The target was the HicB-like antitoxin of toxin-antitoxin system domain-containing protein, from bacteria.

Target sequence: MLLNAVIEKDEFGYFACVPALQGCVSQGNSYEEALENIKEAIGLYLESLGAEELAHLANKNAVIVPIEVALNA

Starting nanobody binder, numbered sequentially along the chain: QVQLVESGGGLVQAGGSLRLSCAASGFTFSKYLMGWYRQAPGKQRELVAAIKPAGIPYYADFVEGRFTISRGNAKNTVYLQMNSLSVEDTAVYYCATPGNLDRPGGSNYWGQGTQVTVSS

Predicted starting complex, target first:
Amino acid sequence: MLLNAVIEKDEFGYFACVPALQGCVSQGNSYEEALENIKEAIGLYLESLGAEELAHLANKNAVIVPIEVALNA
Amino acid sequence: QVQLVESGGGLVQAGGSLRLSCAASGFTFSKYLMGWYRQAPGKQRELVAAIKPAGIPYYADFVEGRFTISRGNAKNTVYLQMNSLSVEDTAVYYCATPGNLDRPGGSNYWGQGTQVTVSS
């Protein structure tokens, strides 16, 4: 099963979240650290789910699409 | 040395409310993601809520709007307001610093936990 993670940098470091797993988040001091930490957070999150919940997740189809917008600077 | 100390747990009737607090020390609290986890007897520890340094909250699906995580950066404290409690919320609640670790292995800093018991 594949899950998408979103990693962003701000003034506090790298923040990661998993849209399909509500509330699944982590932080790291680098991109690689945040990636490792979100993988661990995913593991913990999935261990707390029952078989029905896991089956529901496996049937979802998700697409991440970048959208360009014009903002007034 | 990082320390996390939970308080505010107790016995409450179904439908009731509790407010948990977690006092943090030994690190720059205002820079780090903080979270609440829980573990019921015989179950795995599960995420309840997390909150970014800037105060943006994240909740597990089962929370369904009943809980509110907040933080007081000046007080080095993270809070969990729990409303509309049910028997299924009975667990030990742990404060944690997810993503504070420099290495893999699930070595979050955890508190000792505070017991929440919801009676029907």
């Amino acid at each position: 099963m594949l899950l998408n993670a979103v990693i962003e940098k701000d003034e506090f470091g790298y923040f990661a979240c998993v849209p399909a797993l509500q509330g699944c988040v982590s932080q790291g001091n680098s991109y690689e650290e945040a990636l490792e930490n979100i993988k661990e957070a995913i593991g913990l999150y999935l261990e707390s789910l029952g078989a029905e919940e896991l089956a529901h997740l496996a049937n979802k189809n998700a697409v991440i699409v970048p959208i360009e917008v014009a903002l007034n600077a | 040395q990082v320390q996390l100390v939970e308080s505010g747990g107790g016995l409450v009737q179904a439908g009731g409310s509790l407010r948990l607090s977690c006092a943090a020390s030994g690190f720059t609290f205002s820079k780090y993601l903080m979270g609440w986890y829980r573990q019921a007897p015989g179950k795995q520890r599960e995420l309840v809520a997390a909150i970014k340094p800037a105060g943006i909250p994240y909740y597990a699906d089962f929370v369904e709007g009943r809980f509110t995580i907040s933080r007081g950066n000046a007080k080095n404290t993270v809070y969990l307001q729990m409303n509309s409690l049910s028997v299924e919320d009975t667990a030990v609640y742990y404060c944690a610093t997810p993503g504070n670790l420099d290495r893999p292995g699930g070595s979050n800093y955890w508190g000792q936990g505070t017991q929440v018991t919801v009676s029907s």

None of these binders was made or assayed, and all structures and effects on binding are computed predictions.

## Candidate 1

Mutating binder Lys31 to Arg in CDR1 and Asp102 to Lys in CDR3 improved predicted binding over the starting design. Arg31 kept the backbone hydrogen bond to target Gln27, while its side chain now lay against target Phe12 and hydrogen-bonded to the backbone of Glu11. Asp102 had made no stable contact, whereas the positively charged Lys102 formed a salt bridge with target Glu40. Binder Asn100 also gained contact with Gln27. Either mutation could account for the gain, and both were carried forward in the new parent.

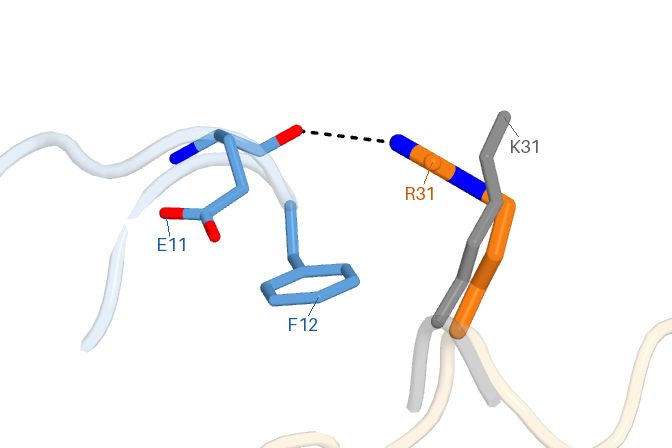
Lys31 to Arg, with the old side chain in gray, the new one in orange and target Glu11 and Phe12 in blue. Dashes in these pictures mark polar contacts in a single prediction; the text goes by what most predictions agree on, which may be fewer bonds.

## Candidate 2

Lys52 to Trp in CDR2, combined with Lys102 to Asn, gave a far poorer predicted binder. In the parent, Lys52 paired with target Glu8 and rested on Phe15, while Lys102 paired with target Glu40. The candidate could not be placed reliably on the target, plausibly because the neutral replacements could form neither salt bridge.

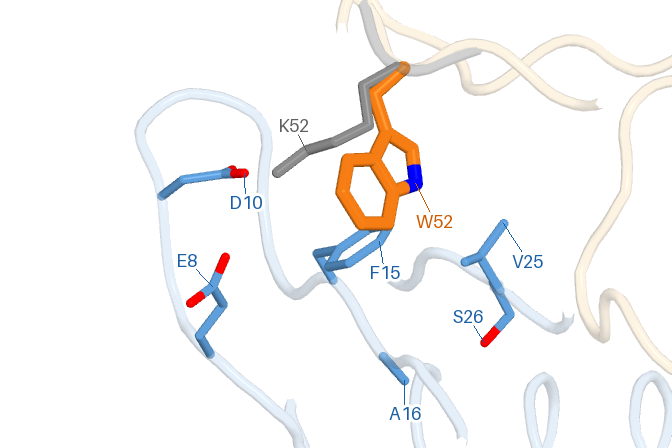
Lys52 to Trp, overlaid on the parent's pose near target Glu8, Asp10, Phe15 and Val25.

## Candidate 3

Reverting Arg31 to Lys while changing Tyr58 to Asn in CDR2 greatly reduced predicted binding. No dependable binding mode emerged. Arg31 had supplied contacts with target Glu11 and Phe12, and the Tyr58 ring had covered target Phe15 and Val25. A short, polar asparagine seemed ill suited to that hydrophobic patch, although this pair did not separate the two effects.

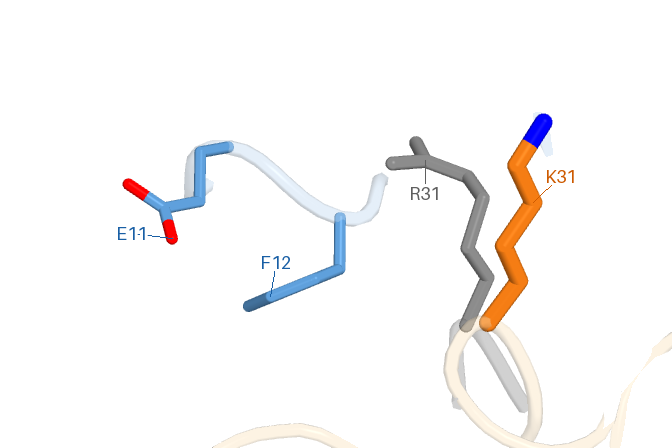
Arg31 to Lys beside target Glu11 and Phe12.

## Candidate 4

With Lys52 to Arg and Tyr58 to Asn, predicted binding was essentially unchanged. Arg52 stayed against target Phe15 and formed salt bridges with both Glu8 and Asp10, where the parent's lysine reached only Glu8. Asn58 still met target Val25 but no longer Phe15. Hydrogen bonds from binder Arg31 and Asn100 to the target backbone, at Glu11 and Gln27 respectively, also disappeared. Better charge pairing may have offset these losses. The parent was retained.

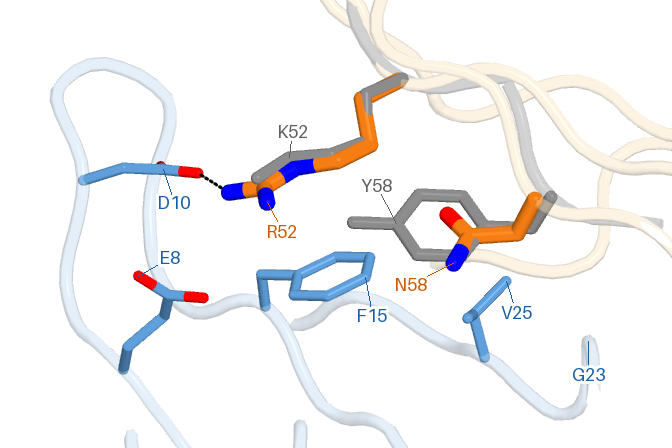
Lys52 to Arg and Tyr58 to Asn, with target Glu8, Asp10, Phe15, Gly23 and Val25.

## Candidate 5

Leu33 to Phe in CDR1 and Tyr59 to Asp in CDR2 were together predicted to weaken binding severely. Leu33 had fitted against the target strand from Val25 to Gln27, with a backbone hydrogen bond to Gln27, and the Tyr59 backbone had bonded to target Gln22. The modelled complex was too uncertain to assign new contacts. The larger ring may have crowded the strand, or the added negative charge may have been unfavorable.

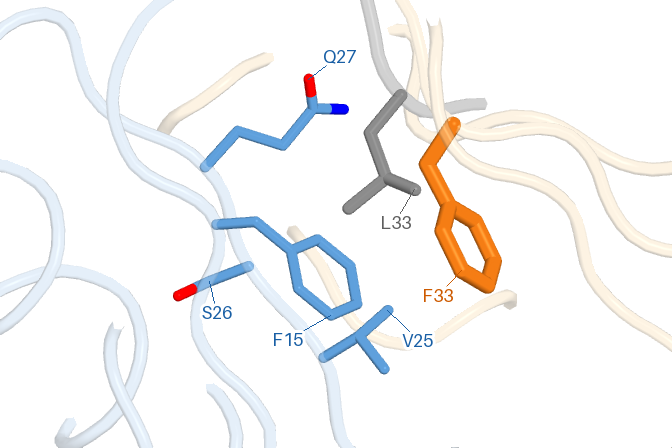
Leu33 to Phe next to target Phe15, Val25, Ser26 and Gln27.

## Candidate 6

Tyr59 to Ser was predicted to bind about as well as the parent. Ser59 preserved the hydrogen bond to target Gln22, which came from the binder's main chain and so needed no aromatic ring. Binder Arg31 lost its bond to the target Glu11 backbone at no evident cost. The mutation was not kept.

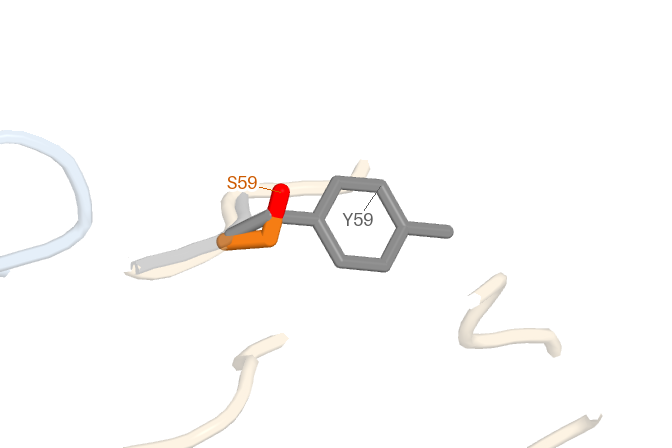
Tyr59 to Ser, with no target residue near enough to be drawn.

## Candidate 7

The single CDR2 mutation Ala50 to Gly was far inferior by the score. Ala50 had only grazed target Val25, yet the candidate had no reliable placement. That slight contact did not explain so large a loss. Removing the methyl group may have left a cavity or loosened the backbone supporting CDR2.

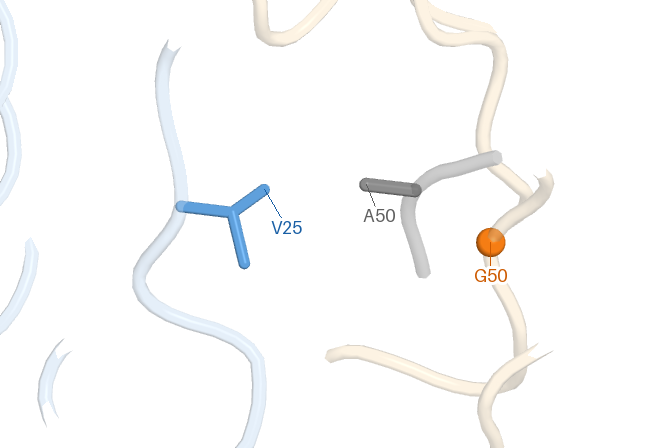
Ala50 to Gly near target Val25.

## Candidate 8

On its own, Tyr58 to Asn sharply reduced predicted binding. The complex became poorly defined, suggesting that aromatic cover of target Phe15 and Val25 helped anchor the binder. This mutation could therefore have sufficed for the loss in candidate 3. Candidate 4 differed from this one only in having Arg52, which apparently compensated for the missing ring there.

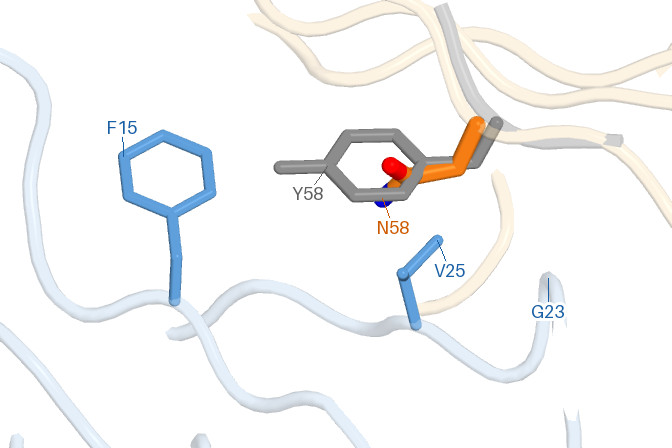
Tyr58 to Asn with target Phe15, Gly23 and Val25.

## Candidate 9

The candidate carrying Lys52 to Trp and Tyr59 to Ser was predicted to bind worse. It adopted a different pose. Whereas Lys52 had engaged target Glu8 and Phe15, Trp52 lay against target Gly23, Cys24, Ala41, Leu44 and Tyr45, and position 59 lost its backbone bond to Gln22. Since Ser59 alone had been tolerated, the likelier cause was the bulky, uncharged tryptophan, a poor match for the acidic site.

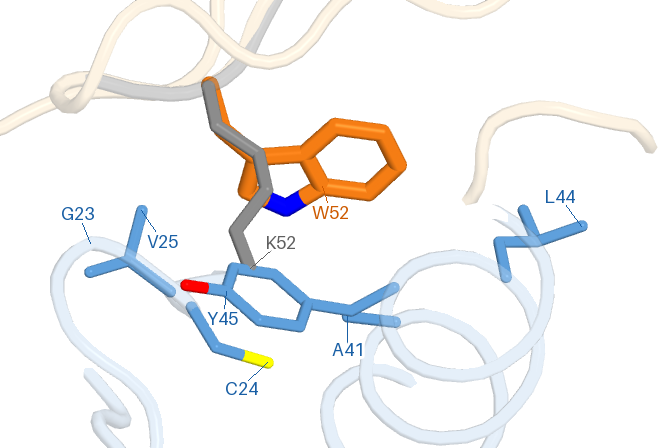
Lys52 to Trp, with the parent overlaid on the candidate's pose near target Gly23, Cys24, Ala41, Leu44 and Tyr45.

## Candidate 10

Lys52 to Arg, together with Asn100 to Gly in CDR3, yielded a better predicted binder. Arg52 again added a salt bridge to target Asp10 while holding Glu8 and Phe15. Asn100 had contacted target Gln27 and Gly28 and hydrogen-bonded to Asn29 and the Gln27 backbone, but Gly100 merely brushed Gln27 and Asn37. Arginine's broad guanidinium group may have outweighed those losses, or glycine may have eased strain in the loop. Both mutations passed into the new parent.

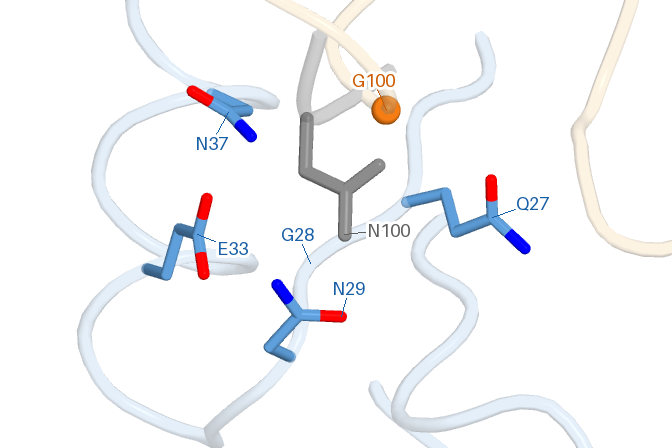
Asn100 to Gly among target Gln27, Gly28, Asn29, Glu33 and Asn37.

## Candidate 11

Changing Tyr59 to Asn left predicted binding about the same. In this parent, Tyr59 made only marginal contact with target Gln22 and Gly23, and Asn59 recovered the backbone hydrogen bond to Gln22. As with serine, a small neutral side chain appeared sufficient but offered no advantage, and the parent stayed in place.

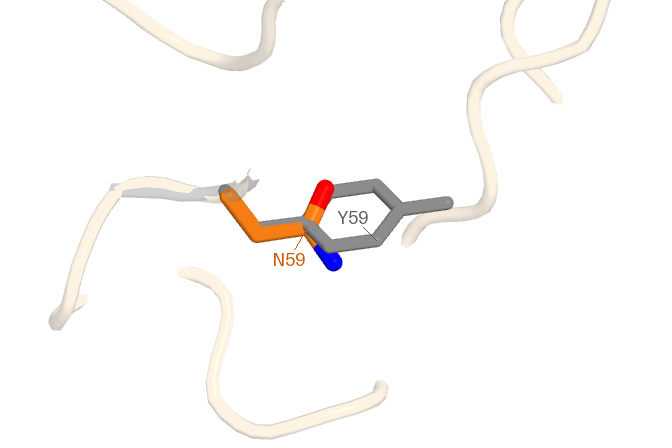
Tyr59 to Asn, with no target residue within drawing distance.

## Candidate 12

Arg52 to His and Gly100 to Asn made the candidate inferior by the score. His52 touched target Phe12 and Phe15 and hydrogen-bonded to Asp10, but the salt bridges to Glu8 and Asp10 were gone. Asn100 regained its contacts with target Gln27 to Asn29, and the backbone of binder Pro98 bonded to target Ser26. The decline despite these additions was consistent with a need for positive charge at position 52, which histidine largely lacks, though Asn100 may also have contributed.

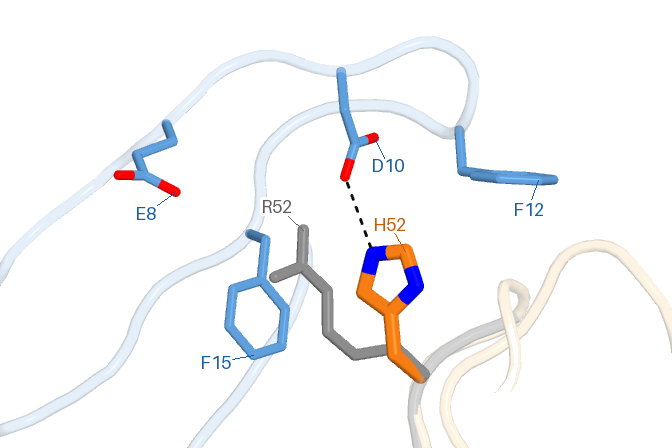
Arg52 to His beside target Glu8, Asp10, Phe12 and Phe15.

## Candidate 13

Pro98 to Leu in CDR3 was predicted to strengthen binding. Pro98 had only skimmed the target strand from Val25 to Gln27, whereas the Leu98 backbone hydrogen-bonded to Ser26 and to the main chain of Gln27. Proline lacks an amide hydrogen and restricts backbone geometry, so replacing it probably let CDR3 pair with the strand. Binder Gly100 also gained a main-chain bond with Gln27, Lys102 bonded to target Asn37, and Leu33 reached target Phe15. This candidate became the parent.

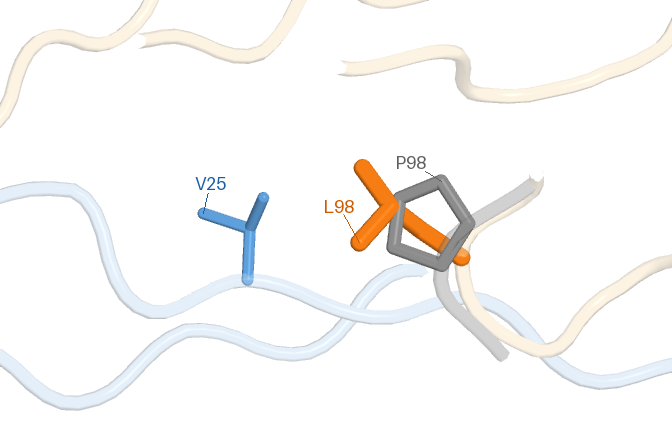
Pro98 to Leu next to target Val25.

## Candidate 14

Predicted binding was much reduced by Gly99 to Ser and Gly100 to Leu. The glycine backbones had bonded to target Asn37 and Gln27, respectively. Ser99 now scarcely reached Gln27, and Leu100 had no persistent partner. The binder shifted, gaining contacts that included target Ser48 but separating its Arg31, Tyr37 and Gln44 from target Phe12, Leu44 and Glu47, respectively. The added side chains probably kept CDR3 from lying close to the target.

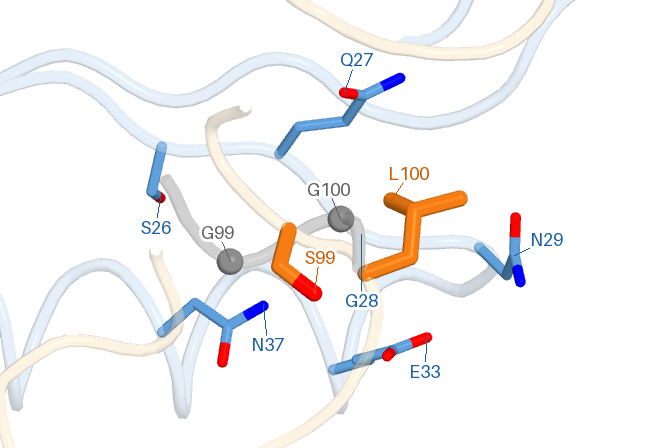
Gly99 to Ser and Gly100 to Leu, with target Ser26 to Asn29, Glu33 and Asn37.

## Candidate 15

Combining Arg31 to Ser with Tyr58 to Phe produced a poorer predicted binder. Ser31 kept the backbone bond to target Gln27 but no longer reached Phe12. Phe58 covered target Phe15 and Val25 as tyrosine had. The contacts thus pointed to the shortened side chain at position 31, although a role for the tyrosine hydroxyl could not be excluded.

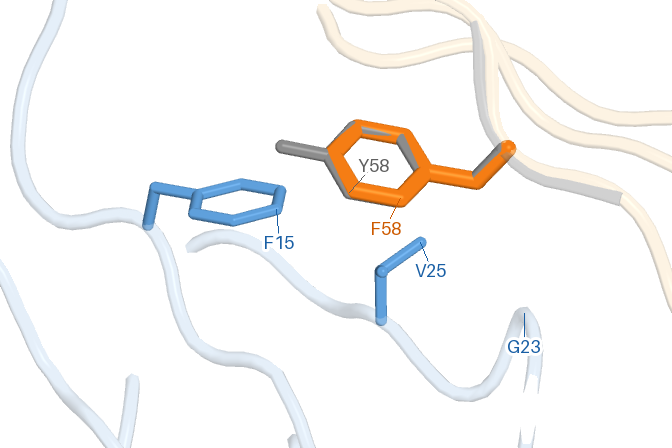
Tyr58 to Phe near target Phe15, Gly23 and Val25.

## Candidate 16

With Arg52 to Phe and Tyr58 to Glu, the nanobody was predicted to bind far worse. No trustworthy arrangement of the complex was obtained. Phe52 could not replace arginine's salt bridges to target Glu8 and Asp10, and Glu58 put a charge where a ring had covered target Phe15 and Val25. Both mutations probably opposed the local chemistry of the target.

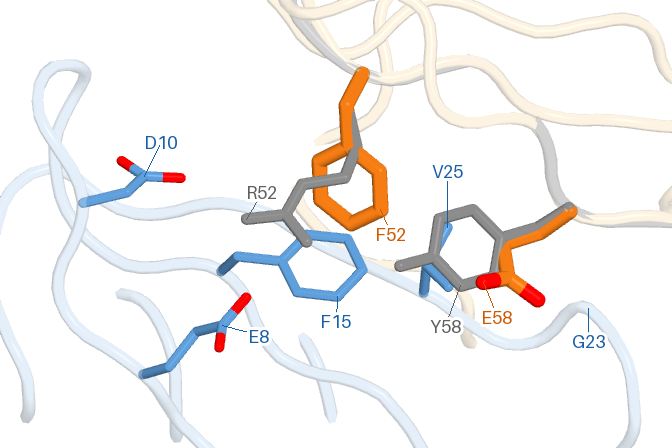
Arg52 to Phe and Tyr58 to Glu, overlaid on the parent's pose with target Glu8, Asp10, Phe15 and Val25.

## Candidate 17

Tyr58 to Asn, paired with Leu101 to Pro in CDR3, was markedly inferior by the score. Asn58 retained target Val25 but lost Phe15. Neither residue at position 101 made lasting contact with the target, yet binder Arg31 and Gly100 both lost their backbone bonds to target Gln27. Because Asn58 had been tolerated alongside Arg52 in candidate 4, distortion of CDR3 by proline may have added to the cost here.

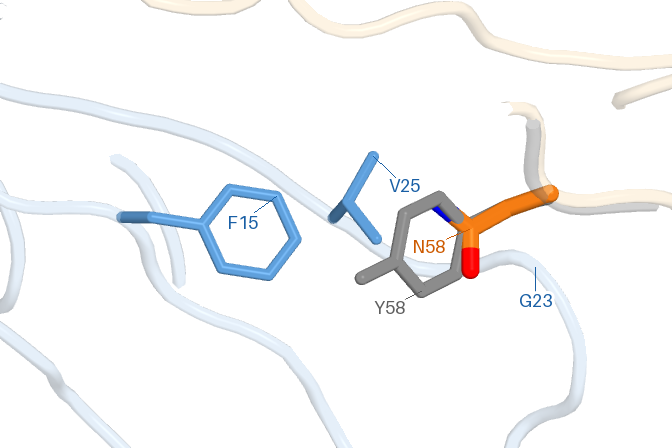
Tyr58 to Asn beside target Phe15, Gly23 and Val25.

## Candidate 18

Gly99 to Ser and Gly100 to Tyr were jointly predicted to weaken binding greatly. The backbone bonds to target Asn37 and Gln27 were lost, leaving Ser99 in faint contact and Tyr100 without a stable partner. In the shifted pose, binder Gln44 met target Ser48 and Tyr58 met target Gly23, but binder Arg31, Leu33 and Tyr37 came away from Phe12, Val25 and Leu44, respectively. As in candidate 14, the loop seemed to have little room for added bulk.

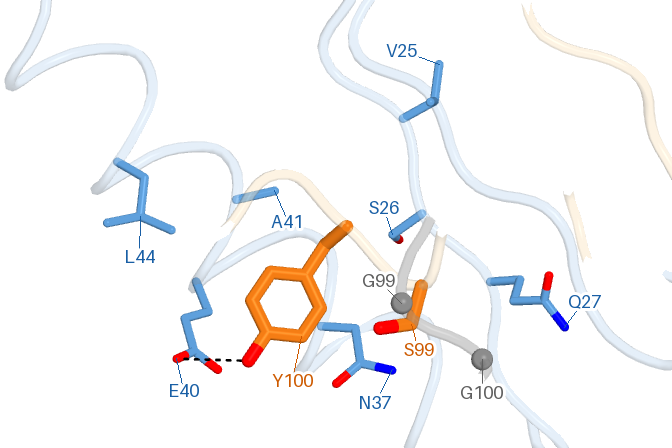
Gly99 to Ser and Gly100 to Tyr, with the parent overlaid on the candidate's pose near target Val25 to Gln27, Asn37, Glu40 and Leu44.

## Candidate 19

The CDR3 mutations Gly100 to Asn and Arg103 to His resulted in a much poorer predicted binder. Asn100 lost the main-chain bond with target Gln27 and made only glancing contacts nearby, while position 103 had no consistent target contact before or after. Binder Gln44 and Ala54 gained contacts with target Ser48 and Phe12, but the packing of binder Arg31, Leu33 and Tyr37 was disrupted as in candidate 18. Glycine appeared preferable at position 100 with Leu98 present, although an indirect effect of His103 remained possible.

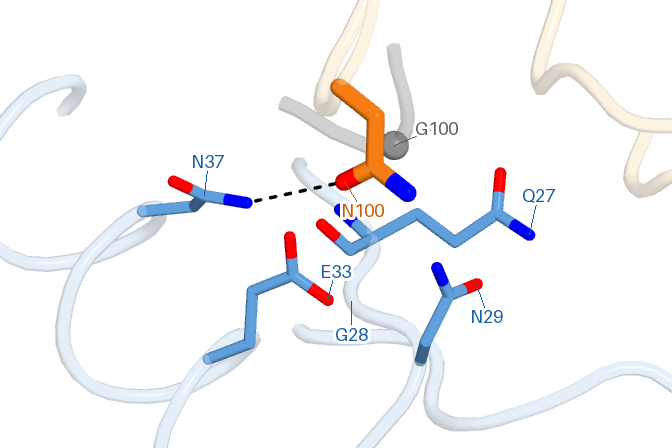
Gly100 to Asn among target Gln27, Gly28, Asn29, Glu33 and Asn37.

## Final design and target preferences

Candidate 13 was the best overall, with a confidently modelled interface and far better predicted binding than the starting design. It carried Lys31 to Arg, Lys52 to Arg, Pro98 to Leu, Asn100 to Gly and Asp102 to Lys.

Final sequence: QVQLVESGGGLVQAGGSLRLSCAASGFTFSRYLMGWYRQAPGKQRELVAAIRPAGIPYYADFVEGRFTISRGNAKNTVYLQMNSLSVEDTAVYYCATLGGLKRPGGSNYWGQGTQVTVSS

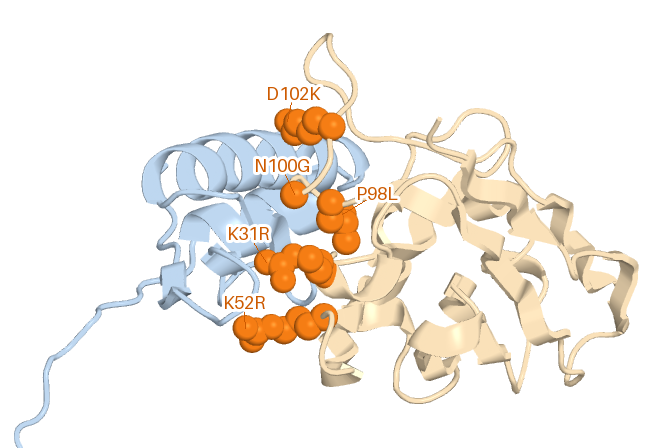
The whole final complex, with the target in pale blue, the binder in pale orange and side chains that differ from the start as orange spheres.

The predictions favored a binder that covered the target's hydrophobic Phe15 and Val25 and met its acidic residues with positive charge. Binder Leu33 and an aromatic ring at position 58 supplied the cover. Arg52 paired with target Glu8 and Asp10, Lys102 paired with target Glu40, and the long Arg31 side chain lay against target Phe12. The binder's framework extended the interface, with Tyr37 and Trp110 on target Leu44 and Leu47 on target Tyr45, although these positions were never varied.

In CDR3, the predictions favored a backbone free to hydrogen-bond with target Ser26, Gln27 and Asn37, which meant leucine rather than proline at position 98 and glycines at 99 and 100. Position 59 tolerated small neutral residues. Glycine at 50 was disfavored, as was asparagine at 58 in most settings. On the less direct evidence of paired mutations, the predictions also argued against removing the charge at 52, shortening the side chain at 31, and adding bulk at 33, 99 or 100.